# Nanobody design against a BrnT family toxin

The target was a member of the BrnT family, the toxins of a bacterial toxin-antitoxin system. The modelled site lay across several beta strands, their neighbouring loops and a helix near the C-terminus.

Target sequence: MHVTFDPNKNSRNITDRGLSFERAVDFDFGTALIGSDERREYGEVRYIALGFLDARLHVLCFTETDDGIRVISFRKANSREVKRYDSTQTHD

Starting nanobody (VHH, 118 residues): EVQLVESGGGLVQPGGSLTLSCAASGFTISNLFMAWYRQAPGKKRELVAAIFSRDRTYYMDSVKGRFTISRDNAKNSVYLQMNSLRAEDTAVYYCARIRLAGGPVYSWGQGTLVTVSS

Predicted structure:
């Protein structure tokens, strides 16, 4: 999977959050909860994945490219998002 | 109100086939991300297959070539054709839509149990 991004946004994310968008290659999509951002109207559908990086839940916003993804934003999940993820793990 | 109703689960022998159906109401599935997830006891719910806004599909590696996701916009339904079933495919299967409304909001069906056993 190929990961692309805006270098300026990545630099700000490293400064502000200590998190490079390059780490998206290690994001666990297999257990992630993925949805689309239906508020977008043209050309490009944005996706939001709630899933694990380094055993910590994160939020990855991305678009599809022909050979991977383009990262728009990447951050740790907040407590409400963690609770939402945990609530989907019931067997019933 | 948004509802997703899964059906088609059951007991099947290894190597068998099943077709799961997900009937949606309260929204139109056309051009939306729709997905099948599954959860076995003691495991996290995992993404099995997805169909994206332009009908591109994703499959987890262990089901690639065996499972096919599709949608029927006229019936407002999503399907999962499961072939060459294995014991490891045993799980409750859920149809899902995730939308934003001030934050992510999940819509899940009740789940349909698939048991693959001799």
């Amino acid at each position: 999977m190929h990961v692309t991004f805006d270098p300026n946004k990545n630099s700000r994310n490293i400064t502000d959050r200590g998190l490079s968008f390059e780490r998206a290659v290690d994001f666990d999509f297999g257990t992630a909860l993925i949805g689309s951002d239906e508020r977008r109207e043209y050309g490009e559908v944005r996706y939001i994945a709630l899933g694990f990086l380094d055993a910590r839940l994160h939020v990855l916003c991305f678009t599809e490219t022909d050979d991977g993804i383009r990262v728009i934003s990447f951050r740790k999940a907040n407590s409400r998002e963690v609770k939402r993820y945990d609530s989907t793990q019931t067997h019933d | 109100e948004v509802q997703l109703v899964e059906s088609g689960g059951g007991l099947v022998q290894p190597g068998g086939s099943l077709t799961l159906s997900c009937a949606a109401s309260g929204f139109t599935i056309s051009n939306l991300f729709m997905a099948w997830y599954r959860q076995a006891p003691g495991k996290k719910r995992e993404l099995v297959a997805a169909i994206f806004s332009r009908d591109r599909t994703y499959y987890m590696d262990s089901v690639k070539g065996r499972f096919t996701i599709s949608r029927d916009n006229a019936k407002n339904s999503v399907y999962l054709q499961m072939n060459s079933l294995r014991a490891e495919d045993t799980a409750v299967y859920y149809c899902a839509r995730i939308r934003l409304a001030g934050g992510p909001v999940y819509s899940w069906g009740q789940g349909t149990l698939v048991t693959v056993s001799s």

Every structure and binding effect described here was predicted by computation, not measured. Residues were numbered sequentially along each chain, without an antibody numbering scheme. A script made each design by mutating the baseline, meaning the best design so far. The first baseline, the starting nanobody, could not be placed reliably on the target.

## 1. Phe33Val and Leu100Ile

Phe33Val in CDR1 and Leu100Ile in CDR3 left the score essentially unchanged, and the baseline stayed. One mutation shrank a hydrophobic side chain and the other moved a branch point. The binder's position remained uncertain, so there were no contacts to compare.

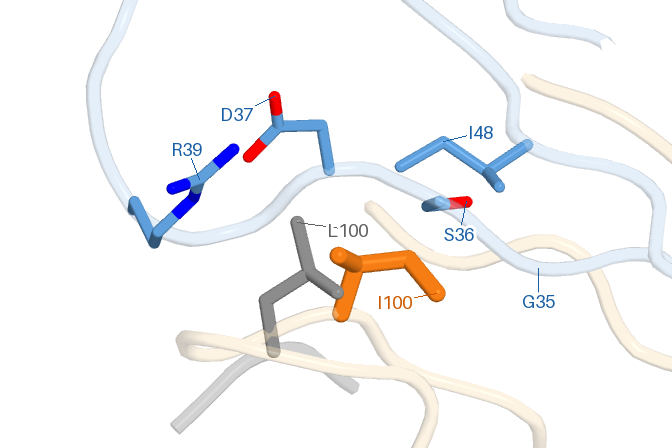
Leu100Ile, with the old side chain in gray, the new one in orange, and target Gly35, Ser36, Asp37, Arg39 and Ile48 in blue. These views use one predicted model apiece and draw its polar contacts as dashes; the text counts only contacts that most of the models share.

## 2. Phe33Gln and Pro104Arg

Phe33Gln with Pro104Arg in CDR3 gave a predicted loss. Both replaced nonpolar side chains with flexible polar ones, but without a reliable complex before or after, contacts could not explain the result.

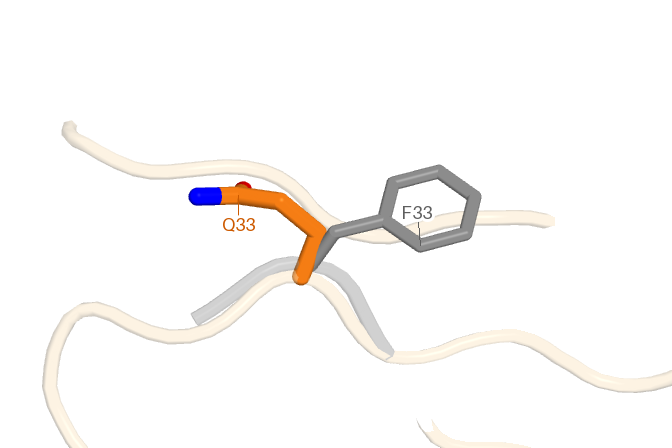
Phe33Gln, with the old binder laid onto the new pose and no target residue near enough to draw.

## 3. Phe52Arg and Arg56Gly

The CDR2 pair Phe52Arg and Arg56Gly was inferior by the score. It removed an aromatic ring, relocated a positive charge and introduced a flexible glycine. Again, no dependable interface was available to interpret.

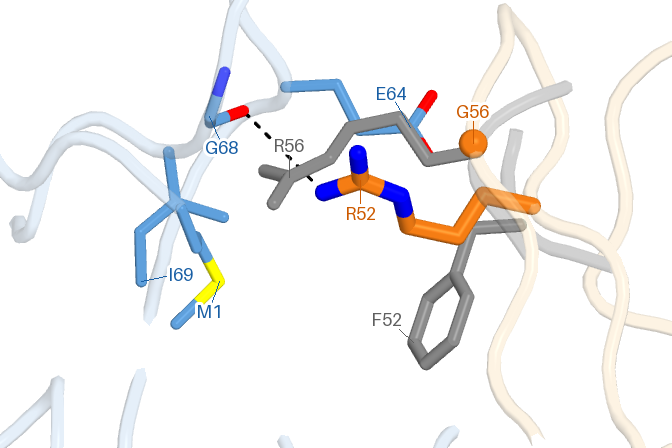
Phe52Arg and Arg56Gly near target Met1, Glu64, Gly68 and Ile69, with the old binder laid onto the new pose.

## 4. Phe33Leu, Leu100Phe and Tyr106Pro

Phe33Leu, Leu100Phe and Tyr106Pro brought a large predicted gain, and this design became the baseline.

The binder now had a well-defined position. Its Leu33 rested against target Ile34, Gly35 and Tyr47 and made a backbone hydrogen bond to target Ser36. Its Phe100 covered target Ile34, Gly35, Ile48 and Leu50, while Pro106 in CDR3 only grazed target Thr88. Nonpolar side chains around a glycine plausibly offered a good seat for a broad ring, although the gain could not be assigned to any one mutation.

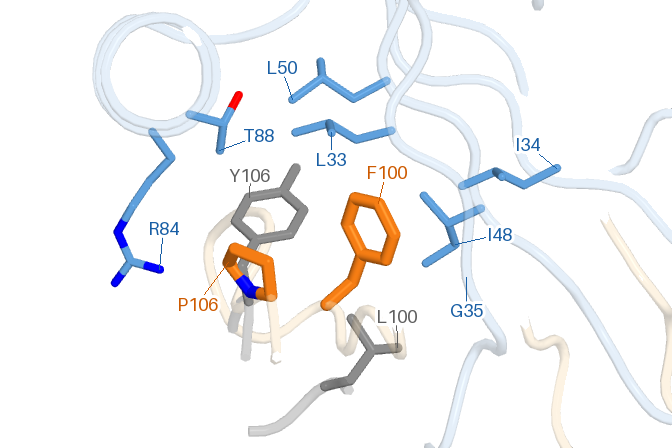
Leu100Phe and Tyr106Pro with target Leu33, Ile34, Gly35, Ile48, Leu50, Arg84 and Thr88.

## 5. Ser53Ile and Arg56Tyr

With Ser53Ile and Arg56Tyr in CDR2, the design was superior by the score, and both mutations were carried forward.

Ile53 gave up serine's side-chain hydrogen bond to target Tyr47, kept the backbone one, and packed against target Val45 and Tyr47. Arg56 had merely skimmed the target's Glu64 to Gly68 stretch, whereas Tyr56 lay against Glu64, Asp67 and Gly68 there, with a backbone hydrogen bond to Glu64. Binder Arg54 also engaged that glutamate. The closer CDR2 fit probably outweighed the loss of framework contacts with target Thr88 and Gln89.

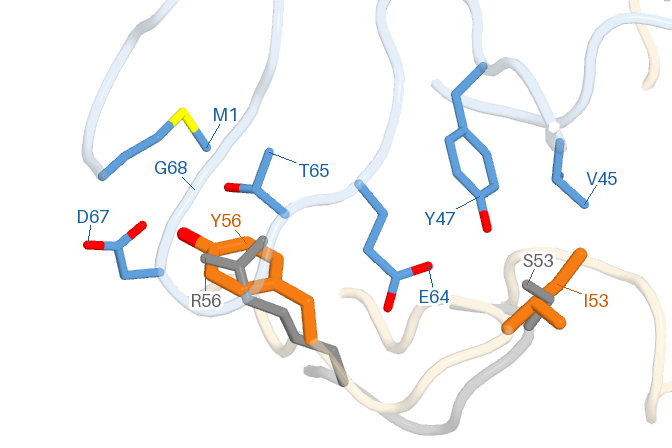
Arg56Tyr and Ser53Ile beside target Val45, Tyr47, Glu64, Asp67 and Gly68.

## 6. Leu33Val and Phe100Leu

A large predicted loss followed Leu33Val and Phe100Leu. Val33 kept the backbone hydrogen bond to target Ser36 but no longer reached target Ile34. In the baseline, Phe100 touched target Leu33, Ile34, Gly35, Ile48 and Leu50, and its backbone paired with those of target Ser36 and Glu38. Leu100 lost that pairing and contacted only target Gly35, Ser36, Asp37 and Ile48. The two smaller side chains apparently left much of the hydrophobic patch uncovered.

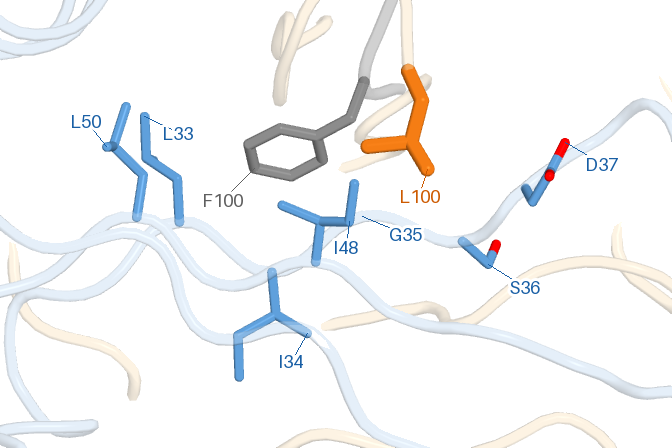
Phe100Leu with target Leu33 through Asp37, Ile48 and Leu50.

## 7. Ile53Asp, Tyr58Glu and Pro104Glu

Ile53Asp, Tyr58Glu and Pro104Glu made the design far inferior by the score. In the baseline, Ile53 had met target Val45 and Tyr47, Tyr58 had met target Met1 and Phe29, and Pro104 had met target Leu33, Leu50 and Arg84. The variant could not be placed with confidence. Carboxylates are costly to remove from water, which likely made them poor partners for these mostly nonpolar surfaces.

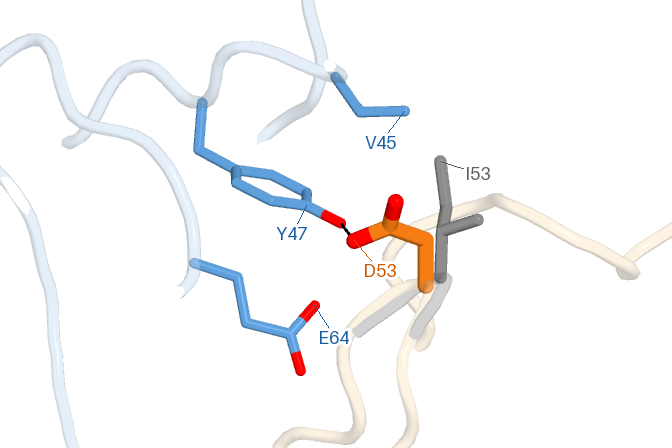
Ile53Asp near target Val45, Tyr47 and Glu64.

## 8. Tyr56Asn and Tyr58Glu

Combining Tyr56Asn and Tyr58Glu produced a predicted loss. Asn56 still touched and hydrogen-bonded to target Glu64 but fell short of target Asp67 and Gly68. Glu58 found no lasting partner in place of target Met1 and Phe29, and binder Arg54 let go of target Glu64. A regained contact between binder Trp108 and target Thr88 seemingly could not replace the coverage of two rings.

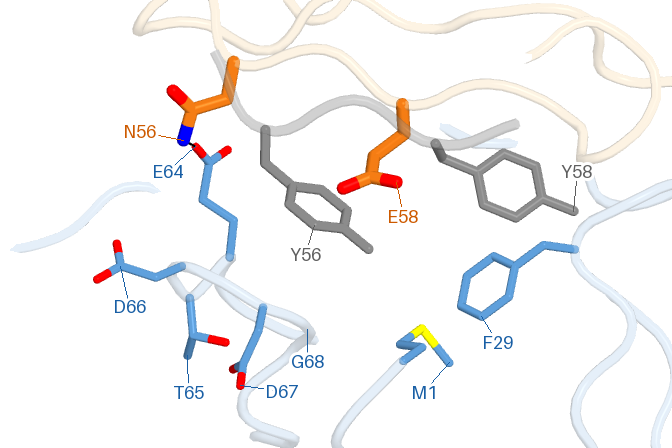
Tyr56Asn and Tyr58Glu with target Met1, Phe29 and Glu64 through Gly68.

## 9. Phe52Ile and Pro106Gly

Phe52Ile with Pro106Gly was far inferior by the score. The complex became uncertain. Phe52 had sat against target Tyr47, Phe62 and Glu64, while Pro106 had hardly reached target Thr88. Losing a ring between two target aromatics was a plausible cause, but the glycine could also have loosened CDR3.

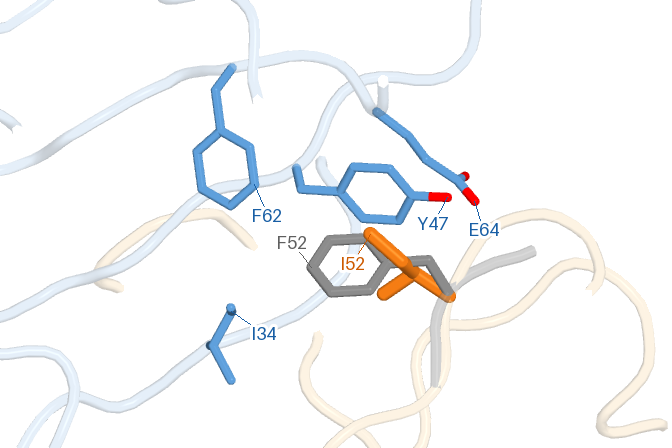
Phe52Ile near target Ile34, Tyr47, Phe62 and Glu64, with the variant laid onto the baseline's pose.

## 10. Leu32His and Ile98Glu

Leu32His in CDR1 and Ile98Glu in CDR3 led to a large predicted loss. His32 traded a faint contact with target Ser36 for a hydrogen bond to target Glu38. Ile98 had leaned on target Leu33 and paired its backbone with target Ser36, whereas Glu98 touched only target Ile34. Binder Leu33 and Tyr37 also lost hydrogen bonds to this strand, suggesting that its fit against the binder had been disturbed.

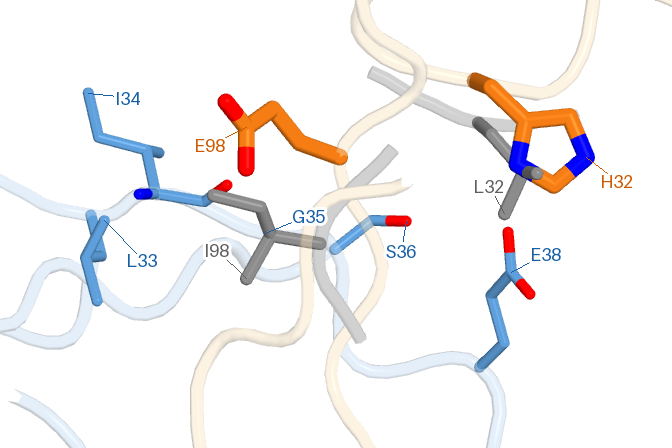
Ile98Glu and Leu32His with target Leu33 through Ser36 and Glu38.

## 11. Leu32Ile and Phe100Ala

The predicted loss from Leu32Ile and Phe100Ala was large. Ile32 reached target Glu38, where leucine had only brushed target Ser36. Ala100 retained backbone pairing with target Ser36, but lost it with target Glu38 and no longer touched target Leu33, Ile34 or Leu50. Those same three contacts had vanished in design 6, consistent with a patch too wide for a smaller side chain.

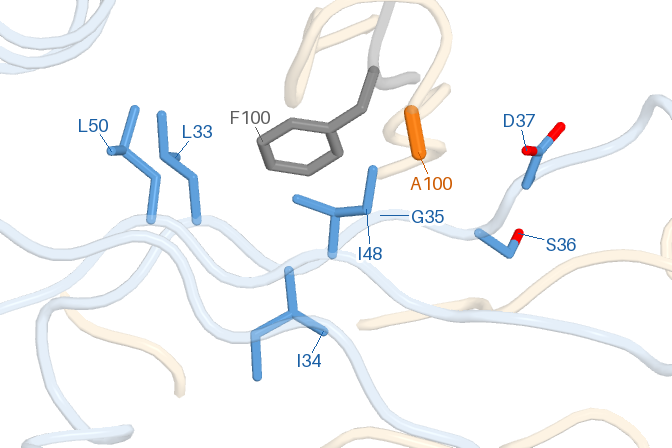
Phe100Ala beside target Leu33 through Asp37, Ile48 and Leu50.

## 12. Tyr56Arg and Pro104Glu

By the score, Tyr56Arg plus Pro104Glu was far inferior to the baseline. Arg56 touched target Glu64 and Gly68 and hydrogen-bonded to the latter's backbone, but lost target Asp67 and the backbone bond to Glu64. It formed no salt bridge despite the acidic surroundings. Binder Arg54 and Asp55 lost their backbone bonds to target Glu64 too. Glu104 gave up proline's packing on target Leu33 and Leu50 and scarcely reached target Arg84. Opposite charges appeared to be no substitute for fit.

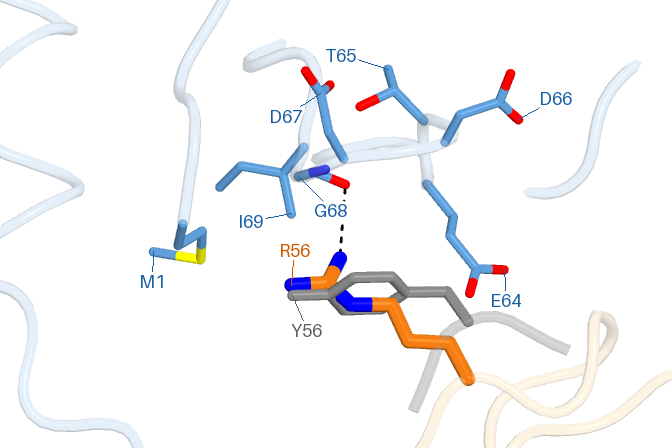
Tyr56Arg with target Met1 and Glu64 through Ile69.

## 13. Tyr58Arg and Gly102Glu

Tyr58Arg and the CDR3 mutation Gly102Glu resulted in a large predicted loss. Arg58 exchanged firm packing on target Met1 and Phe29 for a scattering of glancing contacts. Glu102 lost glycine's backbone hydrogen bond to target Arg80 and only grazed that residue and target Arg84. Binder Arg54 again left target Glu64. The missing ring, the loss of glycine's backbone freedom, or both may have mattered.

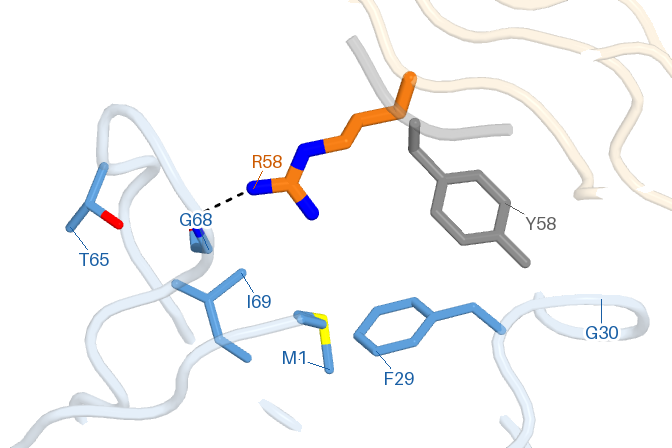
Tyr58Arg near target Met1, Phe29, Gly30, Thr65, Gly68 and Ile69.

## 14. Phe52Tyr and Pro104Glu

The design carrying Phe52Tyr and Pro104Glu was far inferior by the score. Tyr52 kept phenylalanine's partners, target Tyr47, Phe62 and Glu64, although neighbouring CDR2 contacts shifted and binder Arg54 and Asp55 lost backbone bonds to that glutamate. Glu104 lost proline's packing and lay near the like charge of target Glu38. Repulsion may have added to the cost, but the effect of the new hydroxyl was not tested separately.

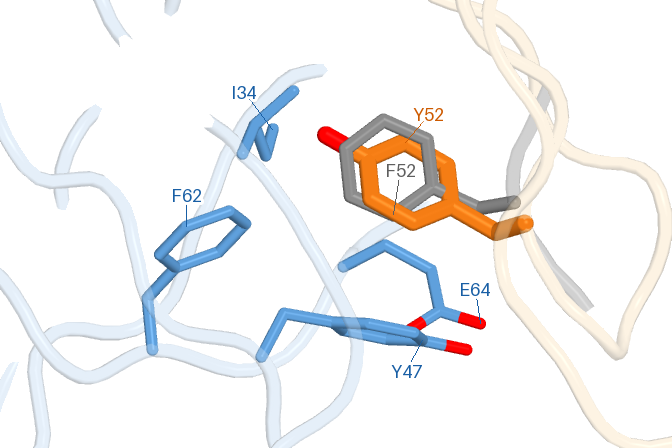
Phe52Tyr with target Ile34, Tyr47, Phe62 and Glu64.

## 15. Ile53Asn and Phe100Leu

Ile53Asn and Phe100Leu gave a large predicted loss. Asn53 still touched target Val45 and made backbone hydrogen bonds to target Tyr47 and Glu64, but no longer packed against the tyrosine. Leu100 held only target Leu33 and Ile48, without phenylalanine's backbone pairing. Thinner nonpolar packing in both loops probably cost more than the added hydrogen bond returned.

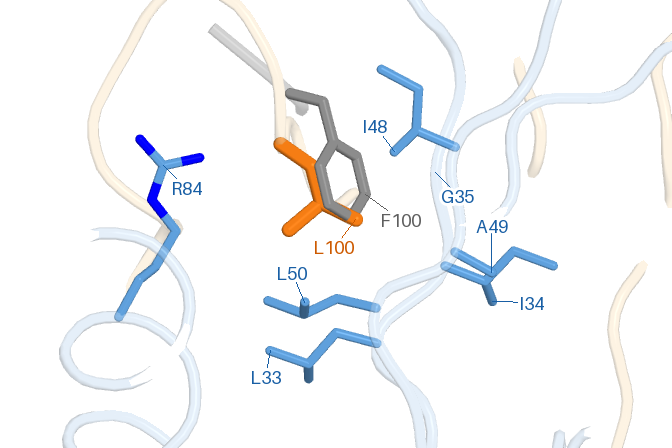
Phe100Leu near target Leu33, Ile34, Gly35, Ile48, Leu50 and Arg84.

## 16. Leu33Phe and Ile53Ser

Leu33Phe and Ile53Ser, both returns to starting residues, were together far inferior by the score. Phe33 touched the same target residues as leucine but lacked the backbone hydrogen bond to target Ser36. Ser53 hydrogen-bonded to target Tyr47 and Glu64 while giving up isoleucine's packing on target Val45 and Tyr47. Polar bonds again seemed a poor exchange for that packing, though the bulkier Phe33 may have contributed.

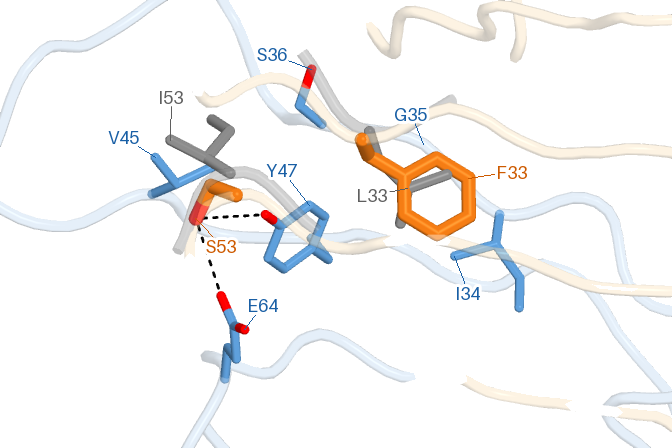
Leu33Phe and Ile53Ser with target Ile34, Gly35, Ser36, Val45, Tyr47 and Glu64.

## 17. Leu32His and Val105Tyr

Leu32His and the CDR3 mutation Val105Tyr yielded a predicted gain, and both entered the baseline. His32 stayed peripheral, lightly touching target Ser36 and Glu38. Tyr105 packed against target Arg84, which valine had barely reached. Aromatic rings often pair well with arginine, and this may have offset the hydrogen bonds lost from binder Leu33 to target Ser36 and from binder Arg54 to the backbone of target Glu64. Neither mutation was tested alone.

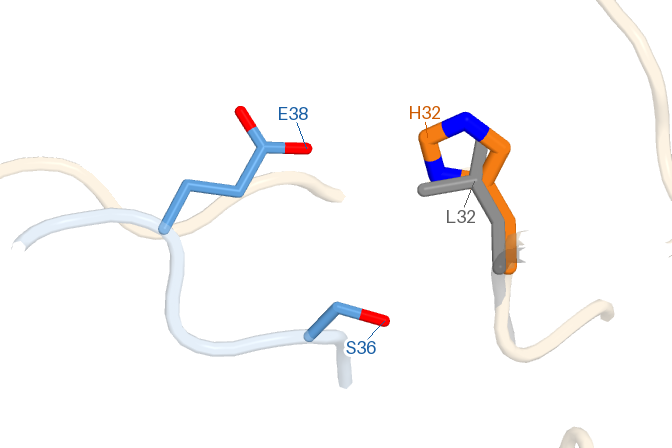
Leu32His beside target Ser36 and Glu38.

## 18. Leu33Arg, Phe52Ile and Tyr105Val

A large predicted loss came with Leu33Arg, Phe52Ile and Tyr105Val. The binder no longer had a reliable position. Its Leu33 and Phe52 had both leaned on target Tyr47, and its Tyr105 on target Arg84. Placing a charge at a nonpolar contact while removing two rings probably undermined the interface in several places.

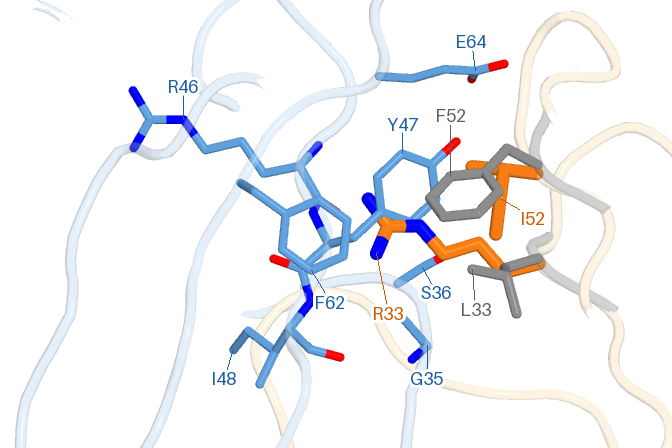
Leu33Arg and Phe52Ile near target Gly35, Ser36, Tyr47, Phe62 and Glu64, with the variant laid onto the baseline's pose.

## 19. Tyr58Glu, Ile98Glu and Tyr105Val

Tyr58Glu, Ile98Glu and Tyr105Val left the design far inferior by the score. No trustworthy complex remained. The glutamates replaced residues that had covered target Met1, Phe29 and Leu33, and valine removed the ring beside target Arg84. As in designs 7, 8 and 10, acidic side chains appeared ill suited to these nonpolar sites.

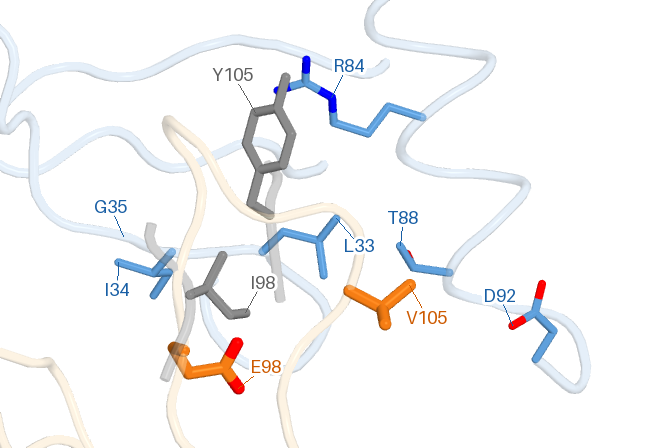
Ile98Glu and Tyr105Val with target Leu33, Ile34, Gly35, Arg84, Thr88 and Asp92.

## The best design

Design 17 was the overall best and was far superior to the start by the score, with a confidently modelled interface. It carried Leu32His, Phe33Leu, Ser53Ile, Arg56Tyr, Leu100Phe, Val105Tyr and Tyr106Pro.

Final sequence: EVQLVESGGGLVQPGGSLTLSCAASGFTISNHLMAWYRQAPGKKRELVAAIFIRDYTYYMDSVKGRFTISRDNAKNSVYLQMNSLRAEDTAVYYCARIRFAGGPYPSWGQGTLVTVSS

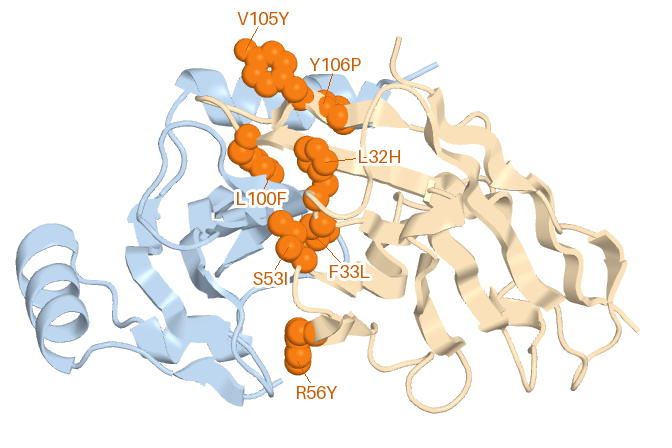
The whole final complex, with the target in pale blue, the binder in pale orange and the side chains that differ from the start as orange spheres.

## What the predictions favored

Mutations always came in groups, so preferences at single positions were inferred.

In CDR3, the predictions favored hydrophobic cover combined with backbone pairing. The large ring of Phe100 spanned target Leu33, Ile34, Gly35, Ile48 and Leu50, supported by nonpolar Ile98 and Pro104, while the loop's backbone bonded to target Ser36 and Glu38. Binder Arg99 formed a salt bridge with target Glu38, and aromatic Tyr105 met target Arg84.

Around target Tyr47, they favored leucine at binder position 33, phenylalanine at 52 and isoleucine at 53. The backbone of binder residues 54 to 56 held target Glu64, with Tyr56 against the adjoining loop and Tyr58 over target Met1 and Phe29. The binder's framework also took part, through hydrogen bonds from Tyr37 and Leu47 to the target backbone and packing of Trp108 on target Leu33.

The predictions argued against smaller side chains at binder positions 52 and 100, polar replacements at 53, and loss of the rings at 56 and 58. They also disfavored designs with a charge at 33, 53, 58, 98, 102 or 104, even where an opposite charge lay nearby on the target.